# Mutating an antibody Fv against a Syntrophomonas DUF1659 protein

The surface that this antibody covered on its target, a DUF1659 domain-containing protein from Syntrophomonas, was a largely hydrophobic helix face bordered by a strand and by more polar loops. All structures and outcomes here were computed, so each verdict came from a prediction and not from an experiment.

Target sequence: MAVTTTSLSSDLVLVMDAGTGASGQPLSKNRIFKNVKTSATNEDVYAVAQTLVGLQSKTNNAIQRRDIVELEEE

Starting Fv: VH: EVQLVESGGGLVQPGRSLRLSCAASGFNVRLHLMHWVRQVPGKGLEWVSGIIPLTPDTGYVKSVKGRFTISRDNAKNSLYLQMNSLRAEDTALYYCVKLLNDPNDGFHLDSWGQGTLVTVSS VL: DIQMTQSPSTLSASVGDRVTITCRASQSIDNRFAWYQQKPGKAPKFLIYKDTPSQRGTPSRFSGSGDGTEFSLTISSLQPDDFATYYCLEQTIDSATFGQGTKVEIK

HC and LC mark the antibody's heavy and light chains, each numbered sequentially. At the start, HC Arg30 formed a salt bridge with target Asp44, while hydrophobic side chains from the CDR loops lay along target Val48, Leu52 and Leu55. Each mutant was made from the best design so far, called the template, and compared with it.

1. HC N101Y, in CDR-H3, ranked worse than the template. Asn101 had made a hydrogen bond to Thr51 on the target helix, whereas the tyrosine only grazed that residue. A short amide probably reached the threonine at a distance and angle that the much longer phenol side chain could not reproduce.

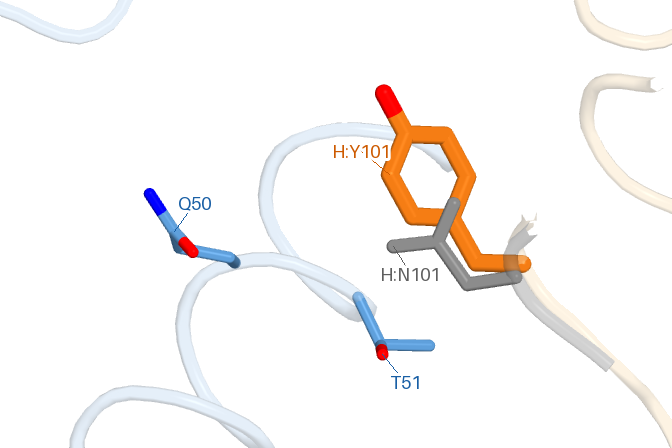
HC N101Y is shown near target Gln50 and Thr51, with the old side chain in gray, the new one in orange and target residues in blue. In every panel, a dashed line is a polar contact in that particular model; some don't hold up in repeat predictions, and the text doesn't count them.

2. HC L33Y with HC I52Y gave a far poorer predicted binder. In CDR-H1, Leu33 had lightly touched target Leu52 and Leu55, and in CDR-H2, Ile52 had rested against target Phe33 and Leu52. The mutant could not be placed reliably on the target. Two bulky, hydroxyl-bearing rings may have crowded this hydrophobic patch, although neither was tested alone.

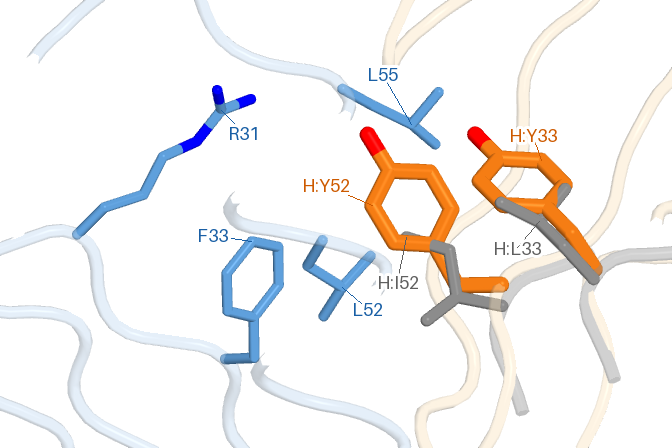
HC I52Y and HC L33Y are shown with target Arg31, Phe33, Leu52 and Leu55.

3. HC L31Y and LC R32S together were predicted to diminish binding. In CDR-H1, Tyr31 kept the leucine's contact with target Asp44 and added a hydrogen bond to it, but the salt bridge from HC Arg30 disappeared. In CDR-L1, Arg32 had lain against target Leu55 and Gln56, while the short serine scarcely reached Leu55. The new hydrogen bond apparently did not make up for these losses.

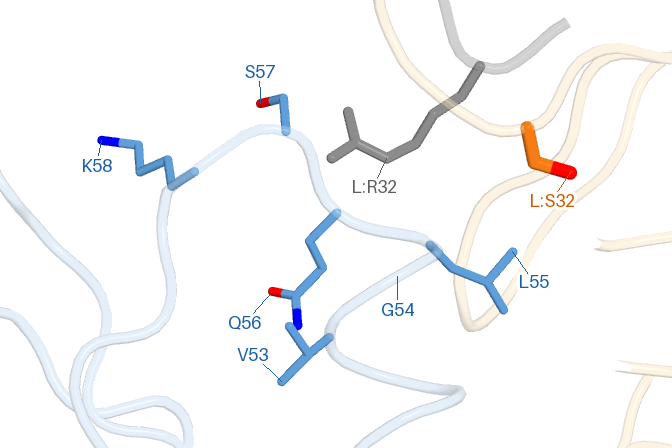
LC R32S is shown beside the target segment from Val53 to Lys58.

4. HC L54I with LC I93F left predicted affinity about the same. In CDR-H2, Ile54 retained the backbone hydrogen bond to target Lys37 and the contact with Val48, but traded Ala40, Asp44 and Val45 for Val36. In CDR-L3, Phe93 kept the isoleucine's contacts with target Phe33, Leu52 and Gln56 and added Arg31 and Leu55. A loss and a gain may have cancelled. Neither mutation was kept.

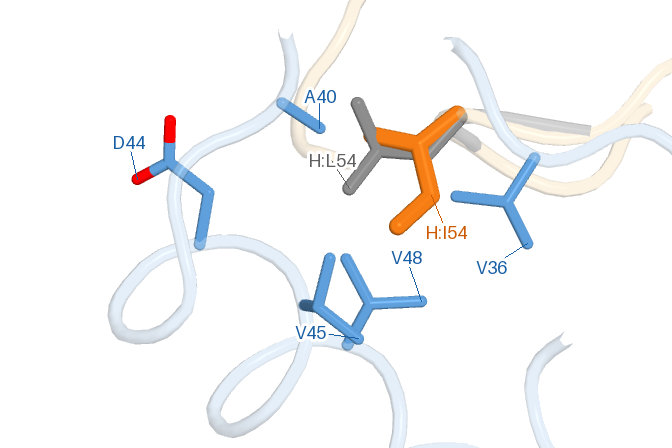
HC L54I is shown among target Val36, Ala40, Asp44, Val45 and Val48.

5. With HC L54F, predicted affinity fell sharply. Like the leucine, the phenylalanine bonded to the backbone of target Lys37 and sat against Ala40, Asp44, Val45 and Val48. HC Leu33 even settled closer to target Leu52. The contacts did not explain the result, though a rigid aromatic ring may have fitted the site less comfortably.

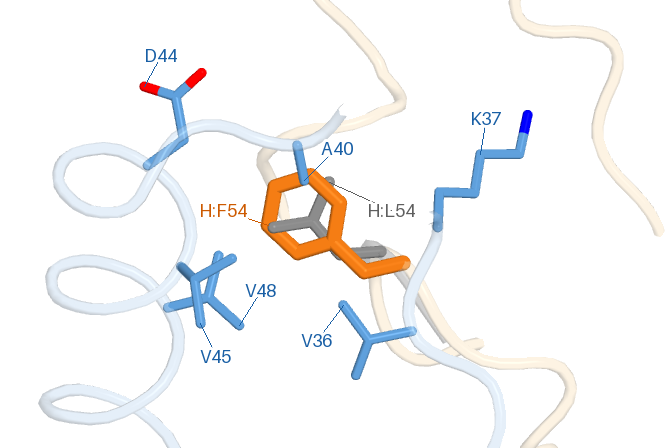
HC L54F is shown with target Val36, Lys37, Ala40, Asp44, Val45 and Val48.

6. The mutant carrying HC L99D and LC D30E was far less likely to bind, by the model. Leu99 of CDR-H3 had contacted target Leu55, and Asp30 of CDR-L1 had contacted target Ser57. No trustworthy complex emerged for comparison. Burying a carboxylate against a leucine is usually costly, which made the HC mutation the likelier cause, but the pairing left this unproven.

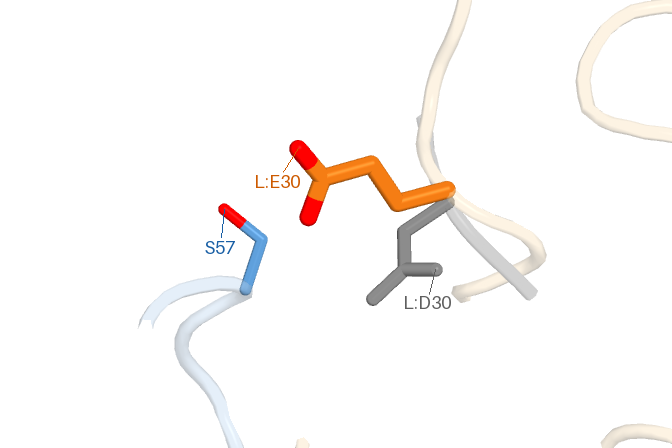
LC D30E is shown near target Ser57, with the mutant laid onto the template's pose.

7. HC D57P, in CDR-H2, ranked worse. Aspartate and proline alike only brushed target Phe33, while nearby HC Thr55 gained contacts with target Phe33 and Val36, so the contacts offered no clear cause. Proline restricts the backbone and removes its amide hydrogen, which may have been unfavorable directly after HC Pro56.

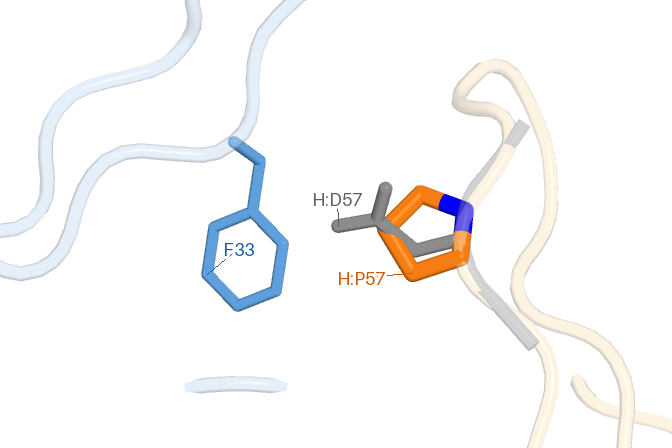
HC D57P is shown beside target Phe33.

8. HC P56V produced a poorer predicted binder. Pro56 had leaned on Asn35 in a target loop, and the valine made only faint contact there. HC Leu54 also lost its contact with target Ala40. This suggested that the proline's rigid ring helped shape CDR-H2 and position its neighbors.

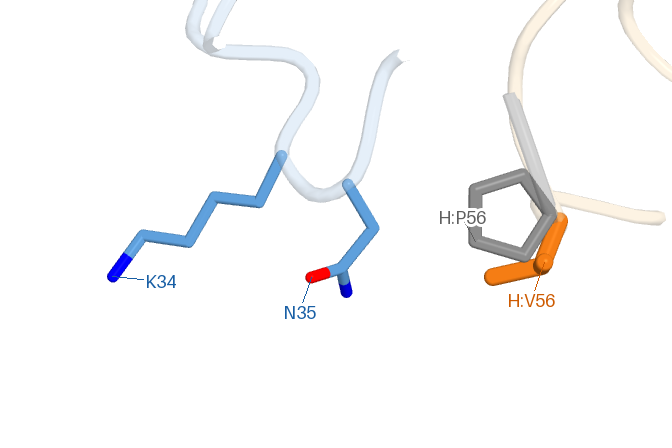
HC P56V is shown with target Lys34 and Asn35.

9. HC P53K was predicted to diminish binding greatly. Pro53, also in CDR-H2, had sat against Val48 on the target helix, and the lysine mutant had no dependable binding geometry. A long, charged side chain was probably a poor replacement for a compact nonpolar ring facing a valine.

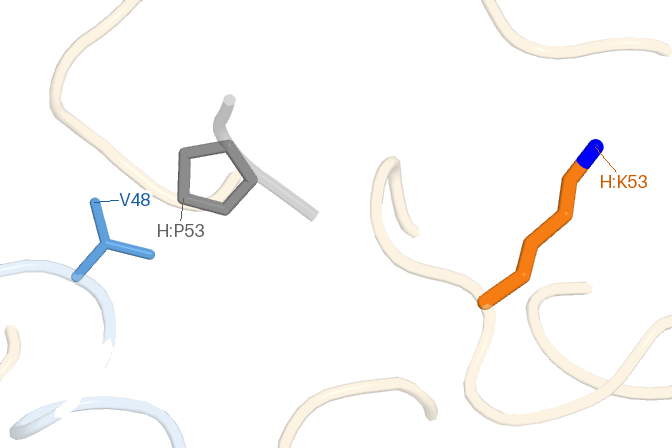
HC P53K is shown near target Val48, superimposed on the template's pose.

10. HC D57Y combined with LC T92I ranked about level with the template. Where HC Asp57 had hardly met target Phe33, the tyrosine lay against Phe33 and Lys34 and hydrogen-bonded to the Lys34 backbone. In CDR-L3, position 92 stayed in marginal contact with target Leu55. The added contacts along the strand brought no net predicted benefit, and both mutations were dropped.

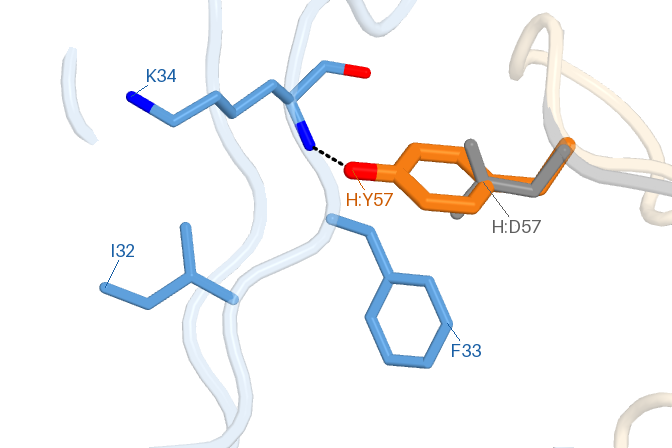
HC D57Y is shown alongside target Ile32, Phe33 and Lys34.

11. After HC I52A and HC T55Y, predicted affinity dropped steeply. In the template's CDR-H2, Ile52 had covered target Phe33 and Leu52, and Thr55 had skimmed the target from Phe33 to Val36. The mutant's placement was too uncertain to read. Alanine may have left a hydrophobic gap, tyrosine may have lacked room, or both.

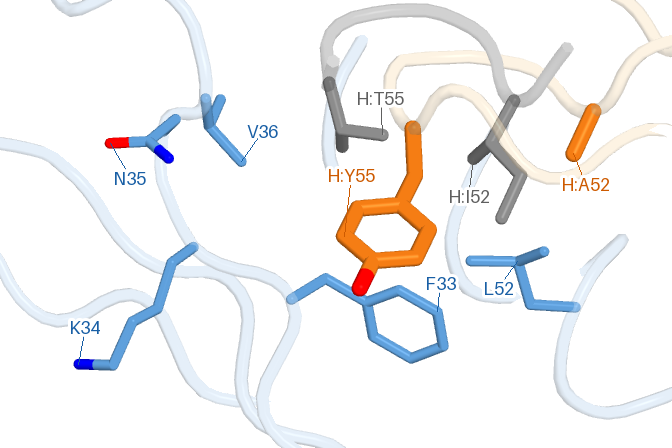
HC T55Y and HC I52A are overlaid on the template's pose, with target Phe33, Lys34, Asn35, Val36 and Leu52.

12. HC L33F with LC T92G gave a better predicted binder. HC Leu33 had only just reached target Leu52 and Leu55, whereas the phenylalanine pressed against Val48, Thr51 and Leu52 on the helix. LC Gly92, like the threonine, barely met target Leu55. The ring plausibly filled spare space over the hydrophobic face, although a contribution from the glycine could not be excluded. Both mutations entered the template.

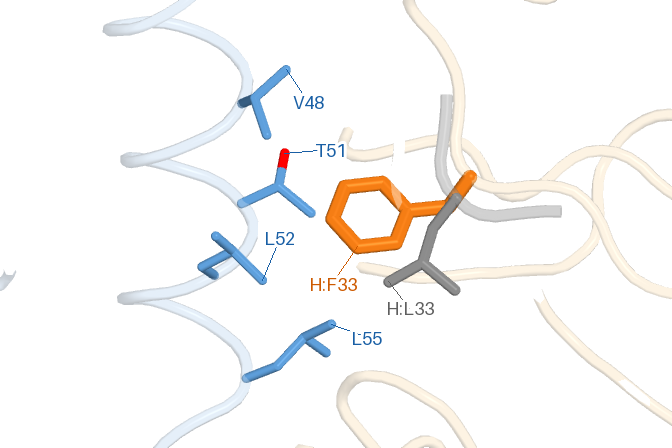
HC L33F is shown with target Val48, Thr51, Leu52 and Leu55.

13. HC L54I, this time alone, ranked worse than the new template. The isoleucine kept the backbone bond to target Lys37 and the contacts with Val45 and Val48, but exchanged Ala40 and Asp44 for Val36. HC Ile52 also came away from target Phe33. Since leucine and isoleucine are isomers, the result pointed to shape: branching next to the backbone seemed to suit this site less well.

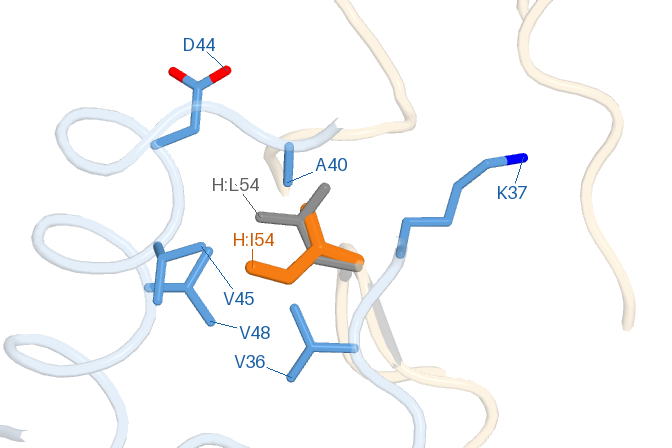
HC L54I is shown beside target Val36, Lys37, Ala40, Asp44, Val45 and Val48.

14. HC L54T made the antibody much less likely to bind, by the model. The backbone bond to target Lys37 survived, but the leucine's packing against Ala40, Asp44, Val45 and Val48 vanished. In addition, HC Phe33 lost target Val48, and HC Ile52 lost target Phe33. Threonine was probably too small and polar to fill the site and keep its neighbors seated.

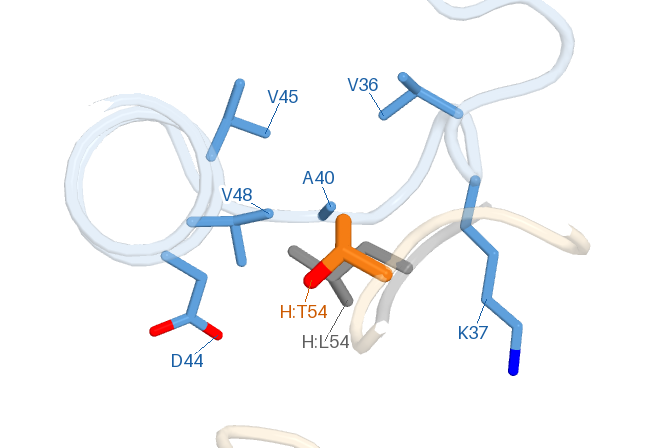
HC L54T is shown among target Val36, Lys37, Ala40, Asp44, Val45 and Val48.

15. HC F107I, in CDR-H3, was predicted to boost binding. Both side chains lay against target Thr51, Gly54 and Leu55, so a change of partners could not account for the gain. The smaller aliphatic group may have fitted more easily against this end of the helix. The mutation was carried into the template.

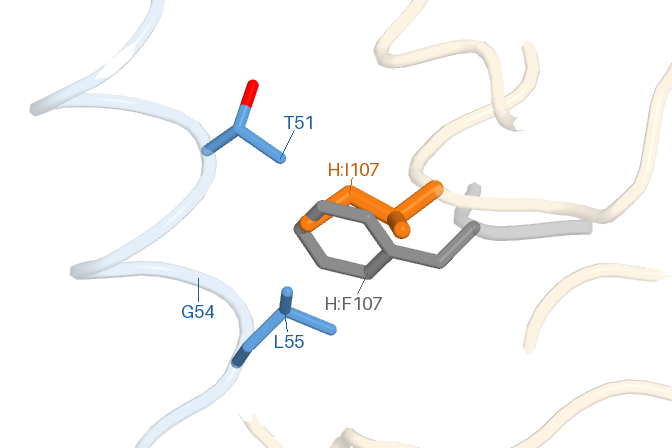
HC F107I is shown with target Thr51, Gly54 and Leu55.

16. HC L31N together with HC P53L ranked far worse. HC Leu31 had rested on target Asp44 and HC Pro53 on target Val48, and each replacement kept only a glancing contact. HC Ile107 also lost target Thr51. The loosening thus seemed to extend along the helix, though it could not be assigned to either mutation alone.

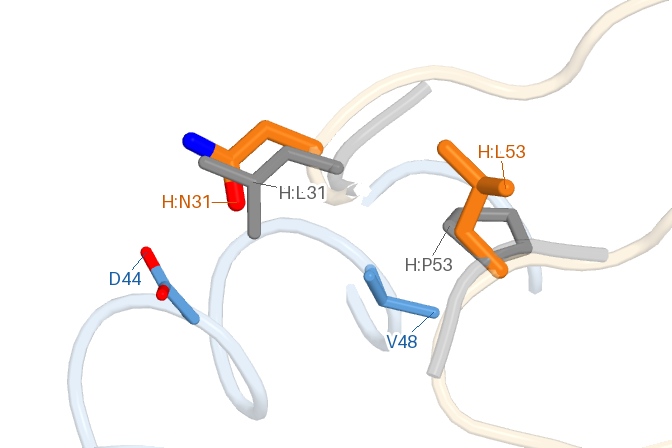
HC P53L and HC L31N are shown with target Asp44 and Val48.

17. HC L54N caused a large fall in predicted affinity. The asparagine preserved the backbone bond to target Lys37 and the contact with Ala40, but gave up Asp44, Val45 and Val48. HC Ile52 also parted from target Leu52. A polar amide apparently could not stand in for leucine against the valines.

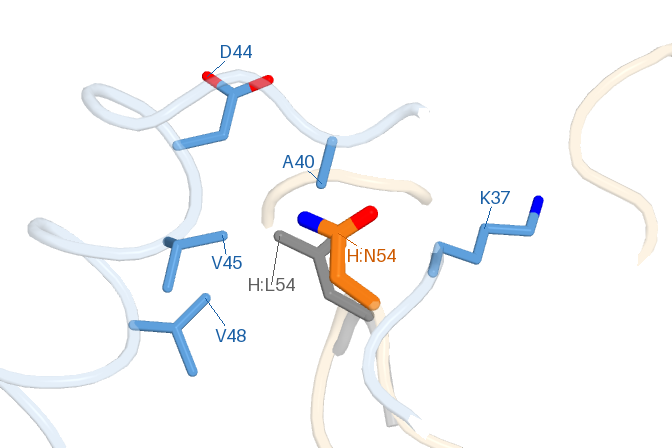
HC L54N is shown near target Lys37, Ala40, Asp44, Val45 and Val48.

The best design overall was mutant 15, which carried HC L33F, HC F107I and LC T92G. It ranked far better than the starting antibody, and its interface was predicted with confidence.

Final Fv: VH: EVQLVESGGGLVQPGRSLRLSCAASGFNVRLHFMHWVRQVPGKGLEWVSGIIPLTPDTGYVKSVKGRFTISRDNAKNSLYLQMNSLRAEDTALYYCVKLLNDPNDGIHLDSWGQGTLVTVSS VL: DIQMTQSPSTLSASVGDRVTITCRASQSIDNRFAWYQQKPGKAPKFLIYKDTPSQRGTPSRFSGSGDGTEFSLTISSLQPDDFATYYCLEQGIDSATFGQGTKVEIK

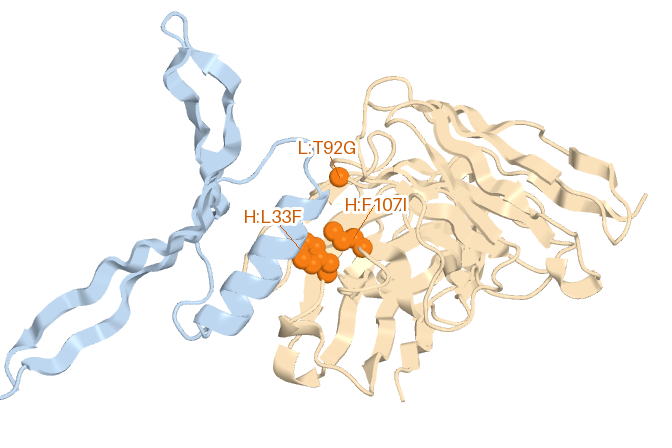
The whole final complex is shown with the target in pale blue, the antibody in pale orange and the side chains that differ from the start as orange spheres.

For this target, the predictions favored closely fitted hydrophobic side chains along the helix. The best design placed an aromatic ring, HC Phe33, over target Val48, Thr51 and Leu52 (a change tested only alongside LC Gly92), and the aliphatic HC Ile107 over target Thr51, Gly54 and Leu55. HC Ile52, HC Pro53, HC Leu99 and LC Ile93 completed the nonpolar cover. The clearest preference was for leucine at HC position 54, between the target's loop and helix. Isoleucine, phenylalanine, threonine and asparagine all kept the backbone bond to target Lys37, yet each ranked lower as a single mutation.

Around this core, the predictions favored keeping the short amide of HC Asn101 on target Thr51 and the ring of HC Pro56 on target Asn35. Paired mutations gave less direct support for HC Arg30 and HC Leu31 at target Asp44, and for LC Arg32 at target Leu55. The predictions argued against placing charged or polar groups on the helix's valines and leucines, replacing the CDR-H2 prolines or adding another at HC position 57. Extra contacts alone were no reason to expect tighter binding.